Side-chain swaps in a minibinder against a YlbF family regulator

The target was a YlbF family regulator from Bacillota, possibly a single domain of the full protein. Its binding site lay across helices, where a hydrophobic patch was bordered by polar and charged side chains.

Target sequence: MDIIEKARELGRLIQEEESYKKLQDAQKNADADMELQRLIGEFNLKRMSINNEASKKERDQEKLSKLNTEMREAYSQIMSNENMIAYNDAKAAFDVVANRVLAIVQQSAEGADPETADYSQSSCSGSCATCGGCG

Starting minibinder, 68 residues: SHTLRIFMYAQELMKLLAATDSPKNKRLIKGGMKLFDDAAADPDLTDKEAQKVFNAVRKVIKAVKASQ

Computed backbone of the complex, before any changes:
């Protein structure tokens, strides 16, 4: 329970990060952007149509080519959308922090020293009994 | 945050689908895409329902990556 309480404290700290707050705001703005949502809906509709046509015994290759073009055009408009760009930027910034934190936790679970988890110290230098002998 | 997150996970599924030869993994990925298709078609999708979809798709992605 104490370790779980500490994990909840870590979760709260993650949500206090400025990068997290910016990501939440970018996500909220993207959710409210009706043109972005329409474009994503168009993309999904084209993907469903492609899947349906591709599952047929006698596929219409001209139809598939057209659907692929339209799907890629929708994708291009989605990725050029101001709110989508802001979301991707915020996500990248938050991922730097989140991945750092998760790496420390994962390395600790694998036996690394939590105080120096990111340092390249010899695994034997901390304890000869662990090594092994030295292992 | 439903539509955007659904879109981002769908892109990951499409990449995995293109990369796998496993019929089992293809079935899992297509199942995840169907969850997104249903979610994208639901104008009344709640945050709770969306989170369930994300959890399920995240499990699919993890399972497929673990098998590669």
């Amino acid at each position: 329970m104490d370790i779980i309480e500490k994990a909840r404290e870590l979760g709260r700290l993650i949500q206090e990060e400025e990068s997290y707050k910016k990501l939440q705001d970018a996500q909220k703005n993207a959710d409210a952007d009706m043109e972005l949502q329409r474009l994503i809906g168009e993309f999904n509709l084209k993907r469903m149509s492609i899947n349906n046509e591709a599952s047929k015994k006698e596929r219409d290759q001209e139809k598939l080519s057209k659907l692929n073009t339209e799907m890629r055009e929708a994708y291009s408009q989605i990725m050029s959308n101001e709110n989508m760009i802001a979301y991707n930027d915020a996500k990248a910034a938050f991922d730097v922090v989140a991945n750092r934190v998760l790496a420390i936790v994962q390395q600790s679970a694998e036996g690394a020293d939590p105080e120096t988890a990111d340092y390249s110290q010899s695994s034997c230098s901390g304890s000869c009994a662990t090594c092994g002998g030295c292992g | 945050s439903h539509t955007l997150r659904i879109f981002m996970y769908a892109q990951e599924l499409m990449k995995l689908l293109a990369a796998t030869d496993s019929p089992k993994n293809k079935r899992l990925i297509k199942g995840g895409m169907k969850l997104f298709d249903d979610a994208a078609a639901d104008p009344d999708l709640t945050d709770k329902e969306a989170q369930k979809v994300f959890n399920a798709v995240r499990k699919v992605i993890k399972a497929v990556k673990a098998s590669q």

At the start, the binder's first helix laid Leu4, Phe7, Met8, Gln11 and Met14 along a target surface that included Ile40, Phe43, Tyr75, Met84 and Tyr87. Its second helix reached target Arg47 and Met48. Each candidate was made from the best design so far, called the working design, and compared with it. All structures and binding outcomes here were computed, not measured.

1. Met33Glu changed a residue of the binder's second helix that only grazed target Arg47. For this variant, predicted affinity stayed level with the working design, and the swap was set aside. The glutamate merely brushed target Arg47 and Asn51. Placing an opposite charge near the arginine did not produce a salt bridge.

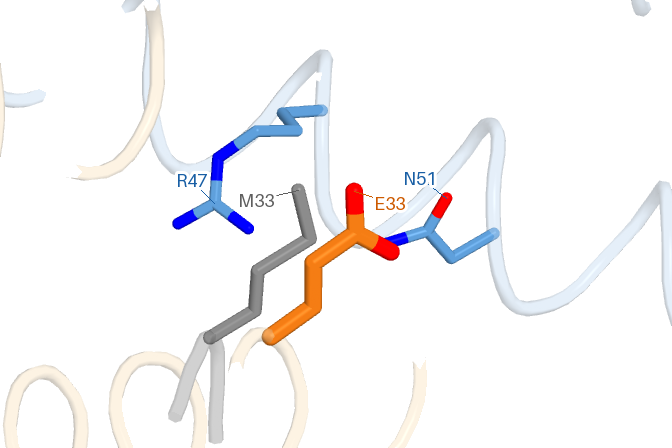
Met33Glu near target Arg47 and Asn51, with the old side chain in gray, the new one in orange and target residues in blue. Dashes in these pictures mark polar contacts in a single prediction; the text counts only contacts that most of the models share.

2. Asp37Pro replaced a second-helix aspartate that formed a salt bridge with target Arg47 and rested against Met48. The variant kept its predicted affinity and was not adopted. Proline made only a glancing contact with target Met48, and binder Leu4 lost its contact with target Ala30. The salt bridge apparently contributed little net binding in the model.

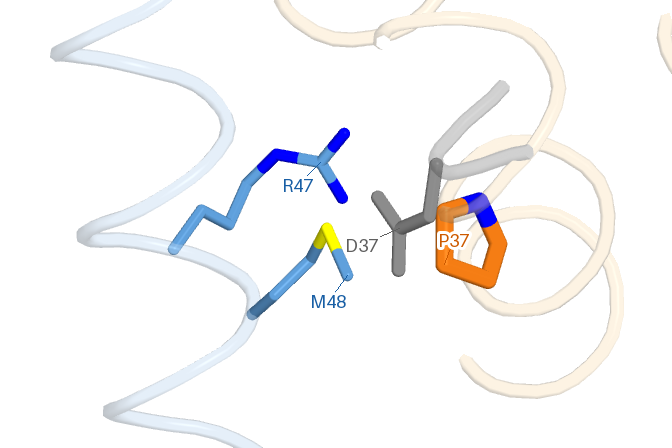
Asp37Pro beside target Arg47 and Met48.

3. His2Phe altered the binder's N-terminal loop, where the histidine had no consistent target contact. Predicted binding stayed put, and so did the working design. Phenylalanine found no partner either, while binder Leu4 slipped off target Ala30. A hydrophobic ring probably offered little without a surface to bury it against.

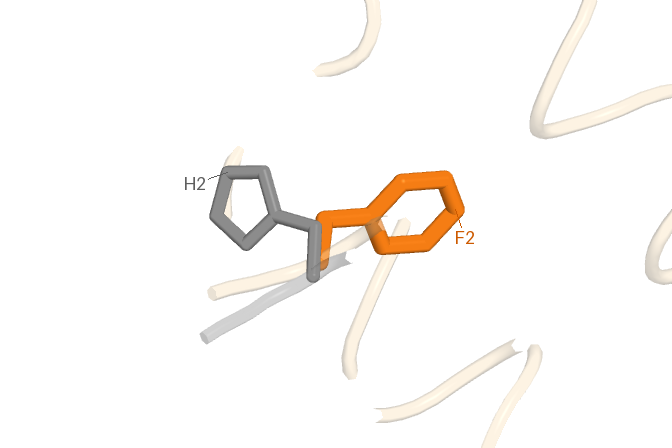
His2Phe, with no target residue close enough to be drawn.

4. Phe7Met/Gln11Ile changed neighboring turns of the first helix. Phe7 had nestled among target Ile40, Phe43, Tyr75, Ile78, Met79 and Met84, while Gln11 lay against target Phe43 and Tyr75. Computed affinity remained level, and neither swap was kept. Methionine held much of the patch but missed Tyr75 and Met79, isoleucine retained the glutamine's partners, and binder Leu4 lost target Ala30. A flexible hydrophobic chain seemed an adequate substitute for the ring, although the swaps could have offset each other.

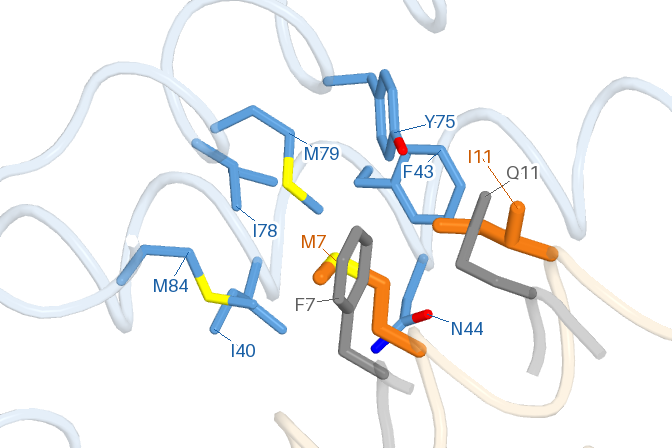
Phe7Met/Gln11Ile among target residues including Ile40, Phe43, Tyr75, Ile78 and Met84.

5. Arg5Lys/Asp21Thr replaced a first-helix arginine that skimmed target Gln27 and Tyr87, along with a loop aspartate that had no regular target partner. The candidate retained its modelled affinity and was set aside. Neither new residue engaged the target consistently, suggesting that both positions were peripheral.

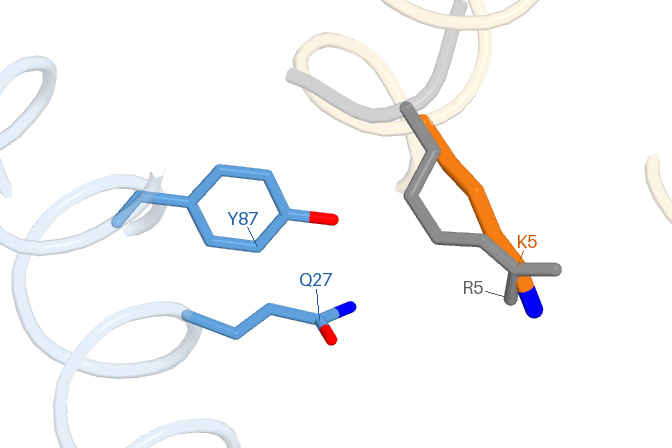
Arg5Lys near target Gln27 and Tyr87.

6. Met14Gln put a polar amide in the first helix, where methionine had touched target Phe43, Arg47 and Met71. Binding was predicted to stay about the same, so Met14 remained. Glutamine kept only the Arg47 contact, and binder Leu4 again lost target Ala30. The contacts did not explain why the reduced packing was tolerated.

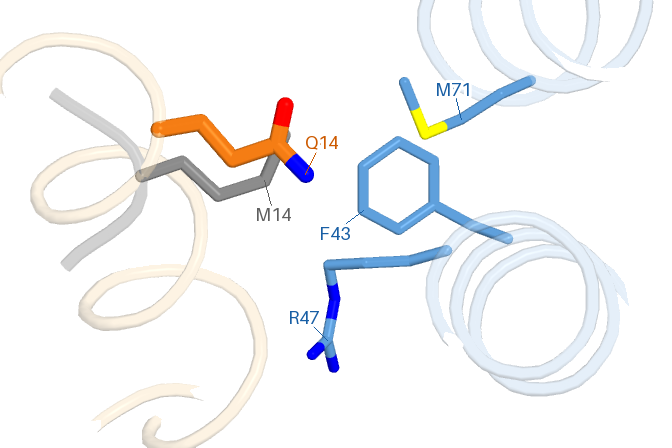
Met14Gln with target Phe43, Arg47 and Met71.

7. Leu4Val shortened a side chain near the start of the first helix that sat against target Ala30, Met84 and Tyr87. Predicted affinity rose, and this candidate became the working design. Valine kept the same partners, and binder Met33 now settled against target Arg47. The smaller, beta-branched residue may have fitted the space more comfortably and let the binder seat itself better.

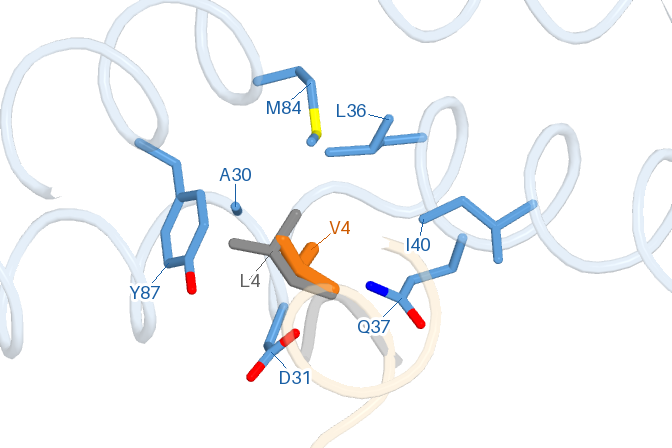
Leu4Val among target residues including Ala30, Asp31, Met84 and Tyr87.

8. Met8His replaced a first-helix methionine that, in the new working design, leaned on target Met84. The variant held its predicted affinity and was not carried forward. Histidine lay against target Tyr87 and Lys91 instead, apparently trading one contact surface for another of similar worth.

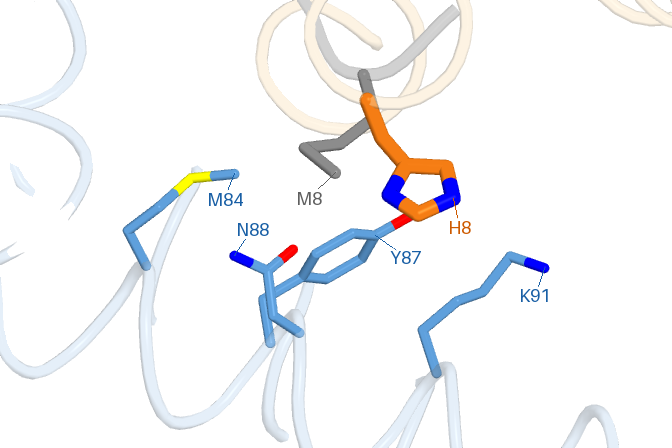
Met8His with target Met84, Tyr87, Asn88 and Lys91.

9. Val4Met/Arg5Tyr changed adjacent first-helix residues, of which Val4 contacted target Ala30, Met84 and Tyr87 and Arg5 just reached Tyr87. Modelled binding went down, and the pair was dropped. Methionine kept the valine's partners, and tyrosine rested on target Gln27. Binder Ser1 gained a backbone hydrogen bond to target Gln27 but left Asp31, while binder Met8 and Met33 lost their packing against target Met84 and Arg47, respectively. A longer residue at position 4 may have displaced the binder, although the tyrosine's part could not be separated.

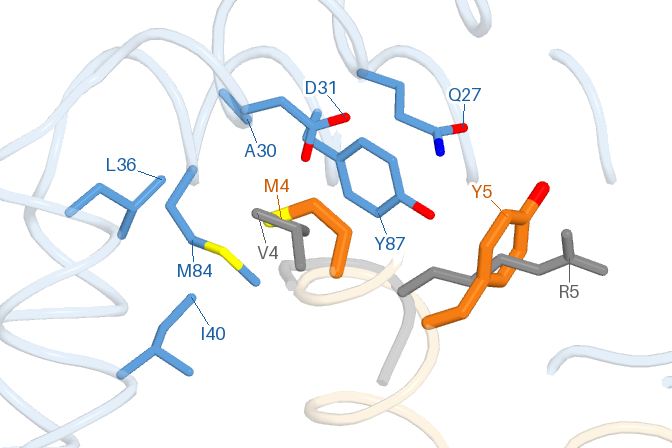
Val4Met/Arg5Tyr near target residues including Gln27, Ala30, Met84 and Tyr87.

10. Arg5Lys/Asp37Glu made a charge-preserving swap in each of the first two helices. Arg5 had grazed target Tyr87, while Asp37 paired with target Arg47 and touched Met48. Expected affinity stayed level, leaving the working design unchanged. Lysine brushed target Gln27 and Tyr87, and glutamate kept the salt bridge without the Met48 contact. Binder Met33 also lost its packing against target Arg47. The flexible arginine seemed able to accommodate either acid.

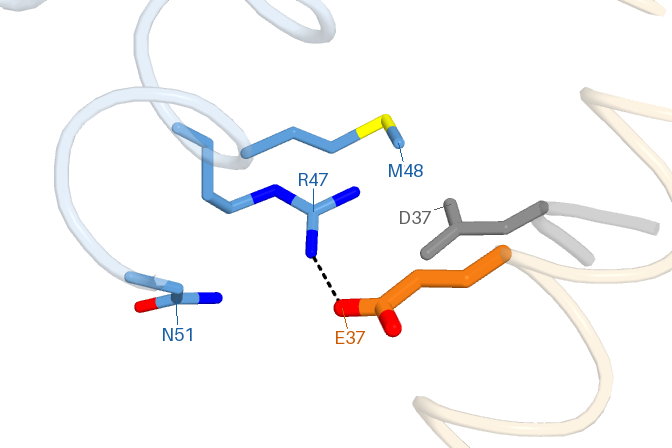
Asp37Glu beside target Arg47, Met48 and Asn51.

11. Val4Thr exchanged a methyl group for a hydroxyl on the first-helix residue facing target Ala30, Met84 and Tyr87. The variant gained a great deal of predicted affinity and became the working design. Threonine preserved that packing and added hydrogen bonds to target Asp31 and Gln37, plus a backbone hydrogen bond to Asp31. Binder Met8 picked up target Met79 and Tyr87, while binder Thr3 gave up packing against target Gln37 and Ile40. Threonine probably suited this boundary between hydrophobic and polar surface because it combined valine's shape with a hydrogen-bonding group.

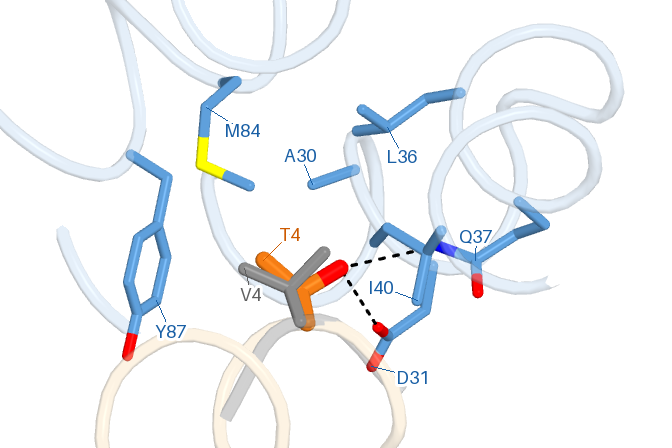
Val4Thr among target residues including Ala30, Asp31, Gln37, Met84 and Tyr87.

12. Ser1His enlarged the binder's N-terminal residue, which rested against target Asp31. Computed binding stayed put, and serine was retained. Histidine scarcely reached Asp31, but the backbone of binder His2 formed a hydrogen bond to it, perhaps making up for the loss.

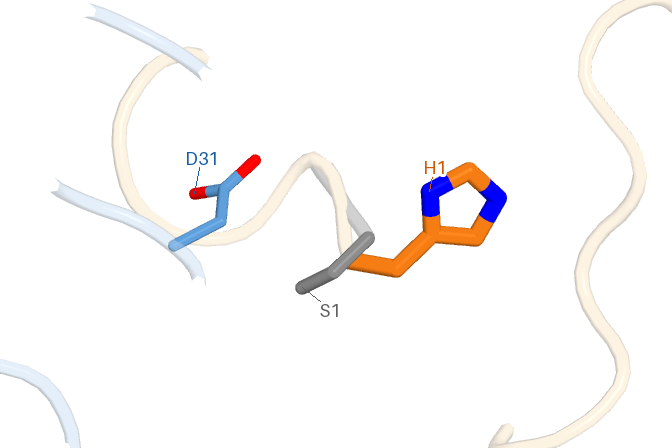
Ser1His next to target Asp31.

13. Ala10Gln/Ala40Tyr replaced alanines in the first and second helices, neither of which had a lasting target contact. Predicted affinity rose, and both swaps entered the working design. Binder Tyr40 lay against target Ile40 and hydrogen-bonded to the backbone of target Gly41, while binder Gln10 lightly touched target Asn44 and Arg47. Tyrosine's ring and hydroxyl plausibly extended the interface, but neither swap was tried alone, so the credit belonged to the pair.

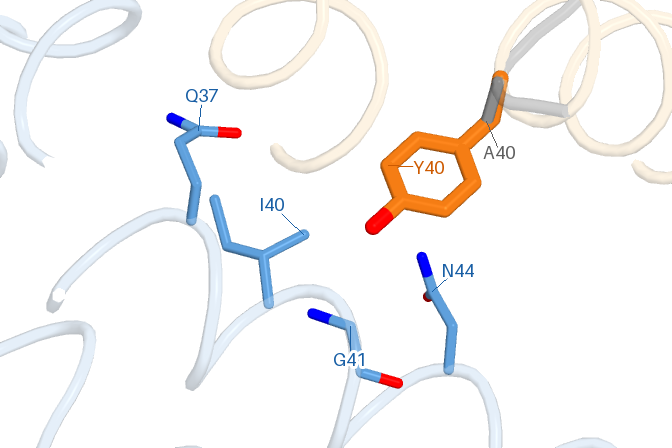
Ala40Tyr with target Gln37, Ile40, Gly41 and Asn44.

14. Phe7Asp put a short acidic side chain in place of the first-helix ring that contacted target Ile40, Phe43, Tyr75, Ile78 and Met84. The variant lost a great deal of predicted affinity and was discarded. The complex could not be modelled reliably, so no new contacts could be assigned. The likely cause was the loss of hydrophobic packing, together with the cost of stripping water from a charge in a nonpolar patch.

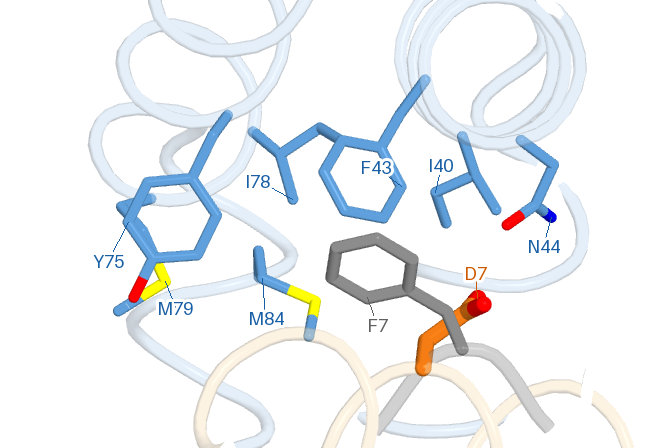
Phe7Asp with target residues including Ile40, Phe43, Tyr75, Ile78 and Met84.

15. Ser1Lys placed a positive side chain at the binder's N-terminus, where serine touched target Asp31. Predicted binding held steady, and the swap was not kept. Lysine only grazed the aspartate and formed no salt bridge, while binder His2 gained a backbone hydrogen bond to it. The chain end may have been too mobile to hold a charge pair.

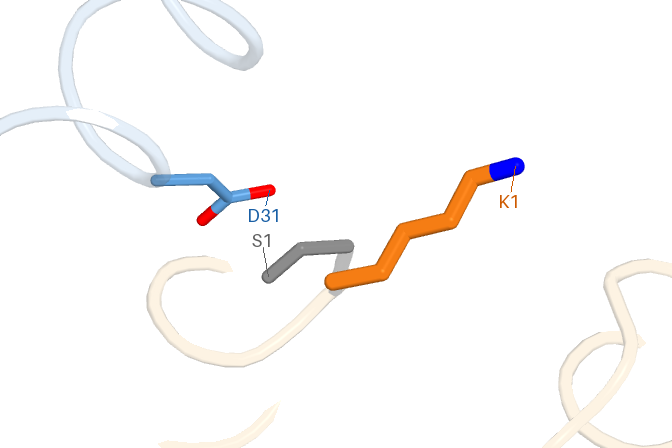
Ser1Lys next to target Asp31.

16. Met33Tyr introduced an aromatic ring in the second helix, where methionine lay against target Arg47. Modelled affinity fell relative to the working design, so Met33 stayed. Tyrosine both contacted Arg47 and hydrogen-bonded to it, but binder Met14 lost target Phe43 and Arg47, and binder Asp37 lost target Met48. The bulky ring probably disturbed neighboring packing that was worth more than the new bond.

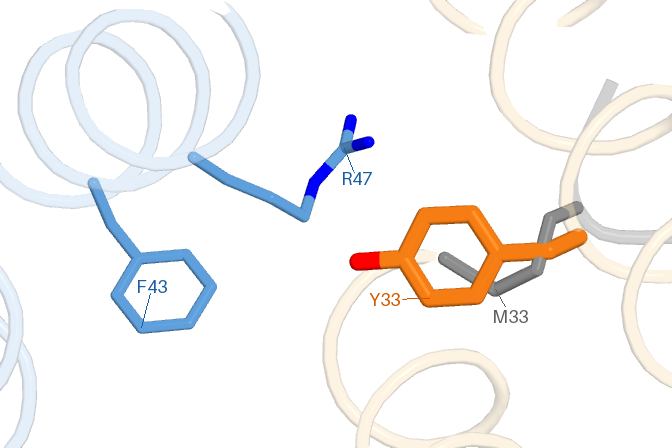
Met33Tyr with target Phe43 and Arg47.

The best design overall was candidate 13, which carried Leu4Thr/Ala10Gln/Ala40Tyr relative to the start and was predicted to bind far better than it.

Final sequence: SHTTRIFMYQQELMKLLAATDSPKNKRLIKGGMKLFDDAYADPDLTDKEAQKVFNAVRKVIKAVKASQ

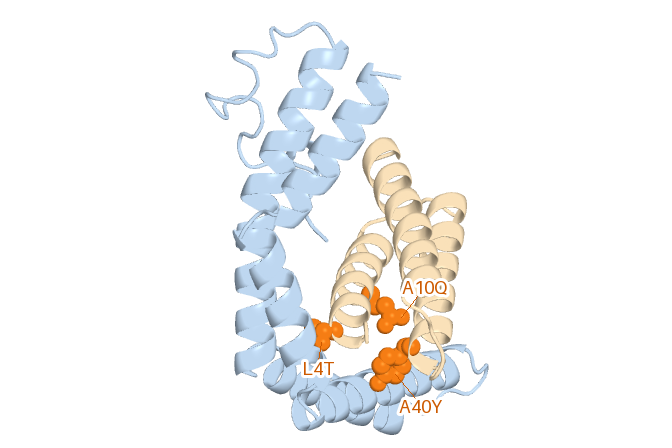
The whole final complex, with the target in pale blue, the binder in pale orange and the side chains that differ from the start as orange spheres.

The predictions favored a binder anchored by positions 4 and 7 of its first helix. At position 4, valine outranked leucine, and threonine did much better still, touching target Ala30, Met84 and Tyr87 while hydrogen-bonding to Asp31 and Gln37. Position 7 called for a sizeable hydrophobic side chain against target Ile40, Phe43, Ile78 and Met84. Phenylalanine served there, and methionine was tolerated alongside Gln11Ile. The predictions also favored binder Gln10 and Tyr40 together, with the tyrosine reaching target Ile40 and Gly41.

Binder positions 8, 11, 14 and 37 lined the interface but accepted the replacements tried, and swaps at positions 1 and 2 brought no predicted benefit. The changes to avoid, according to the models, were an acid at position 7, a bulky tyrosine at position 33, and methionine at position 4 combined with tyrosine at position 5.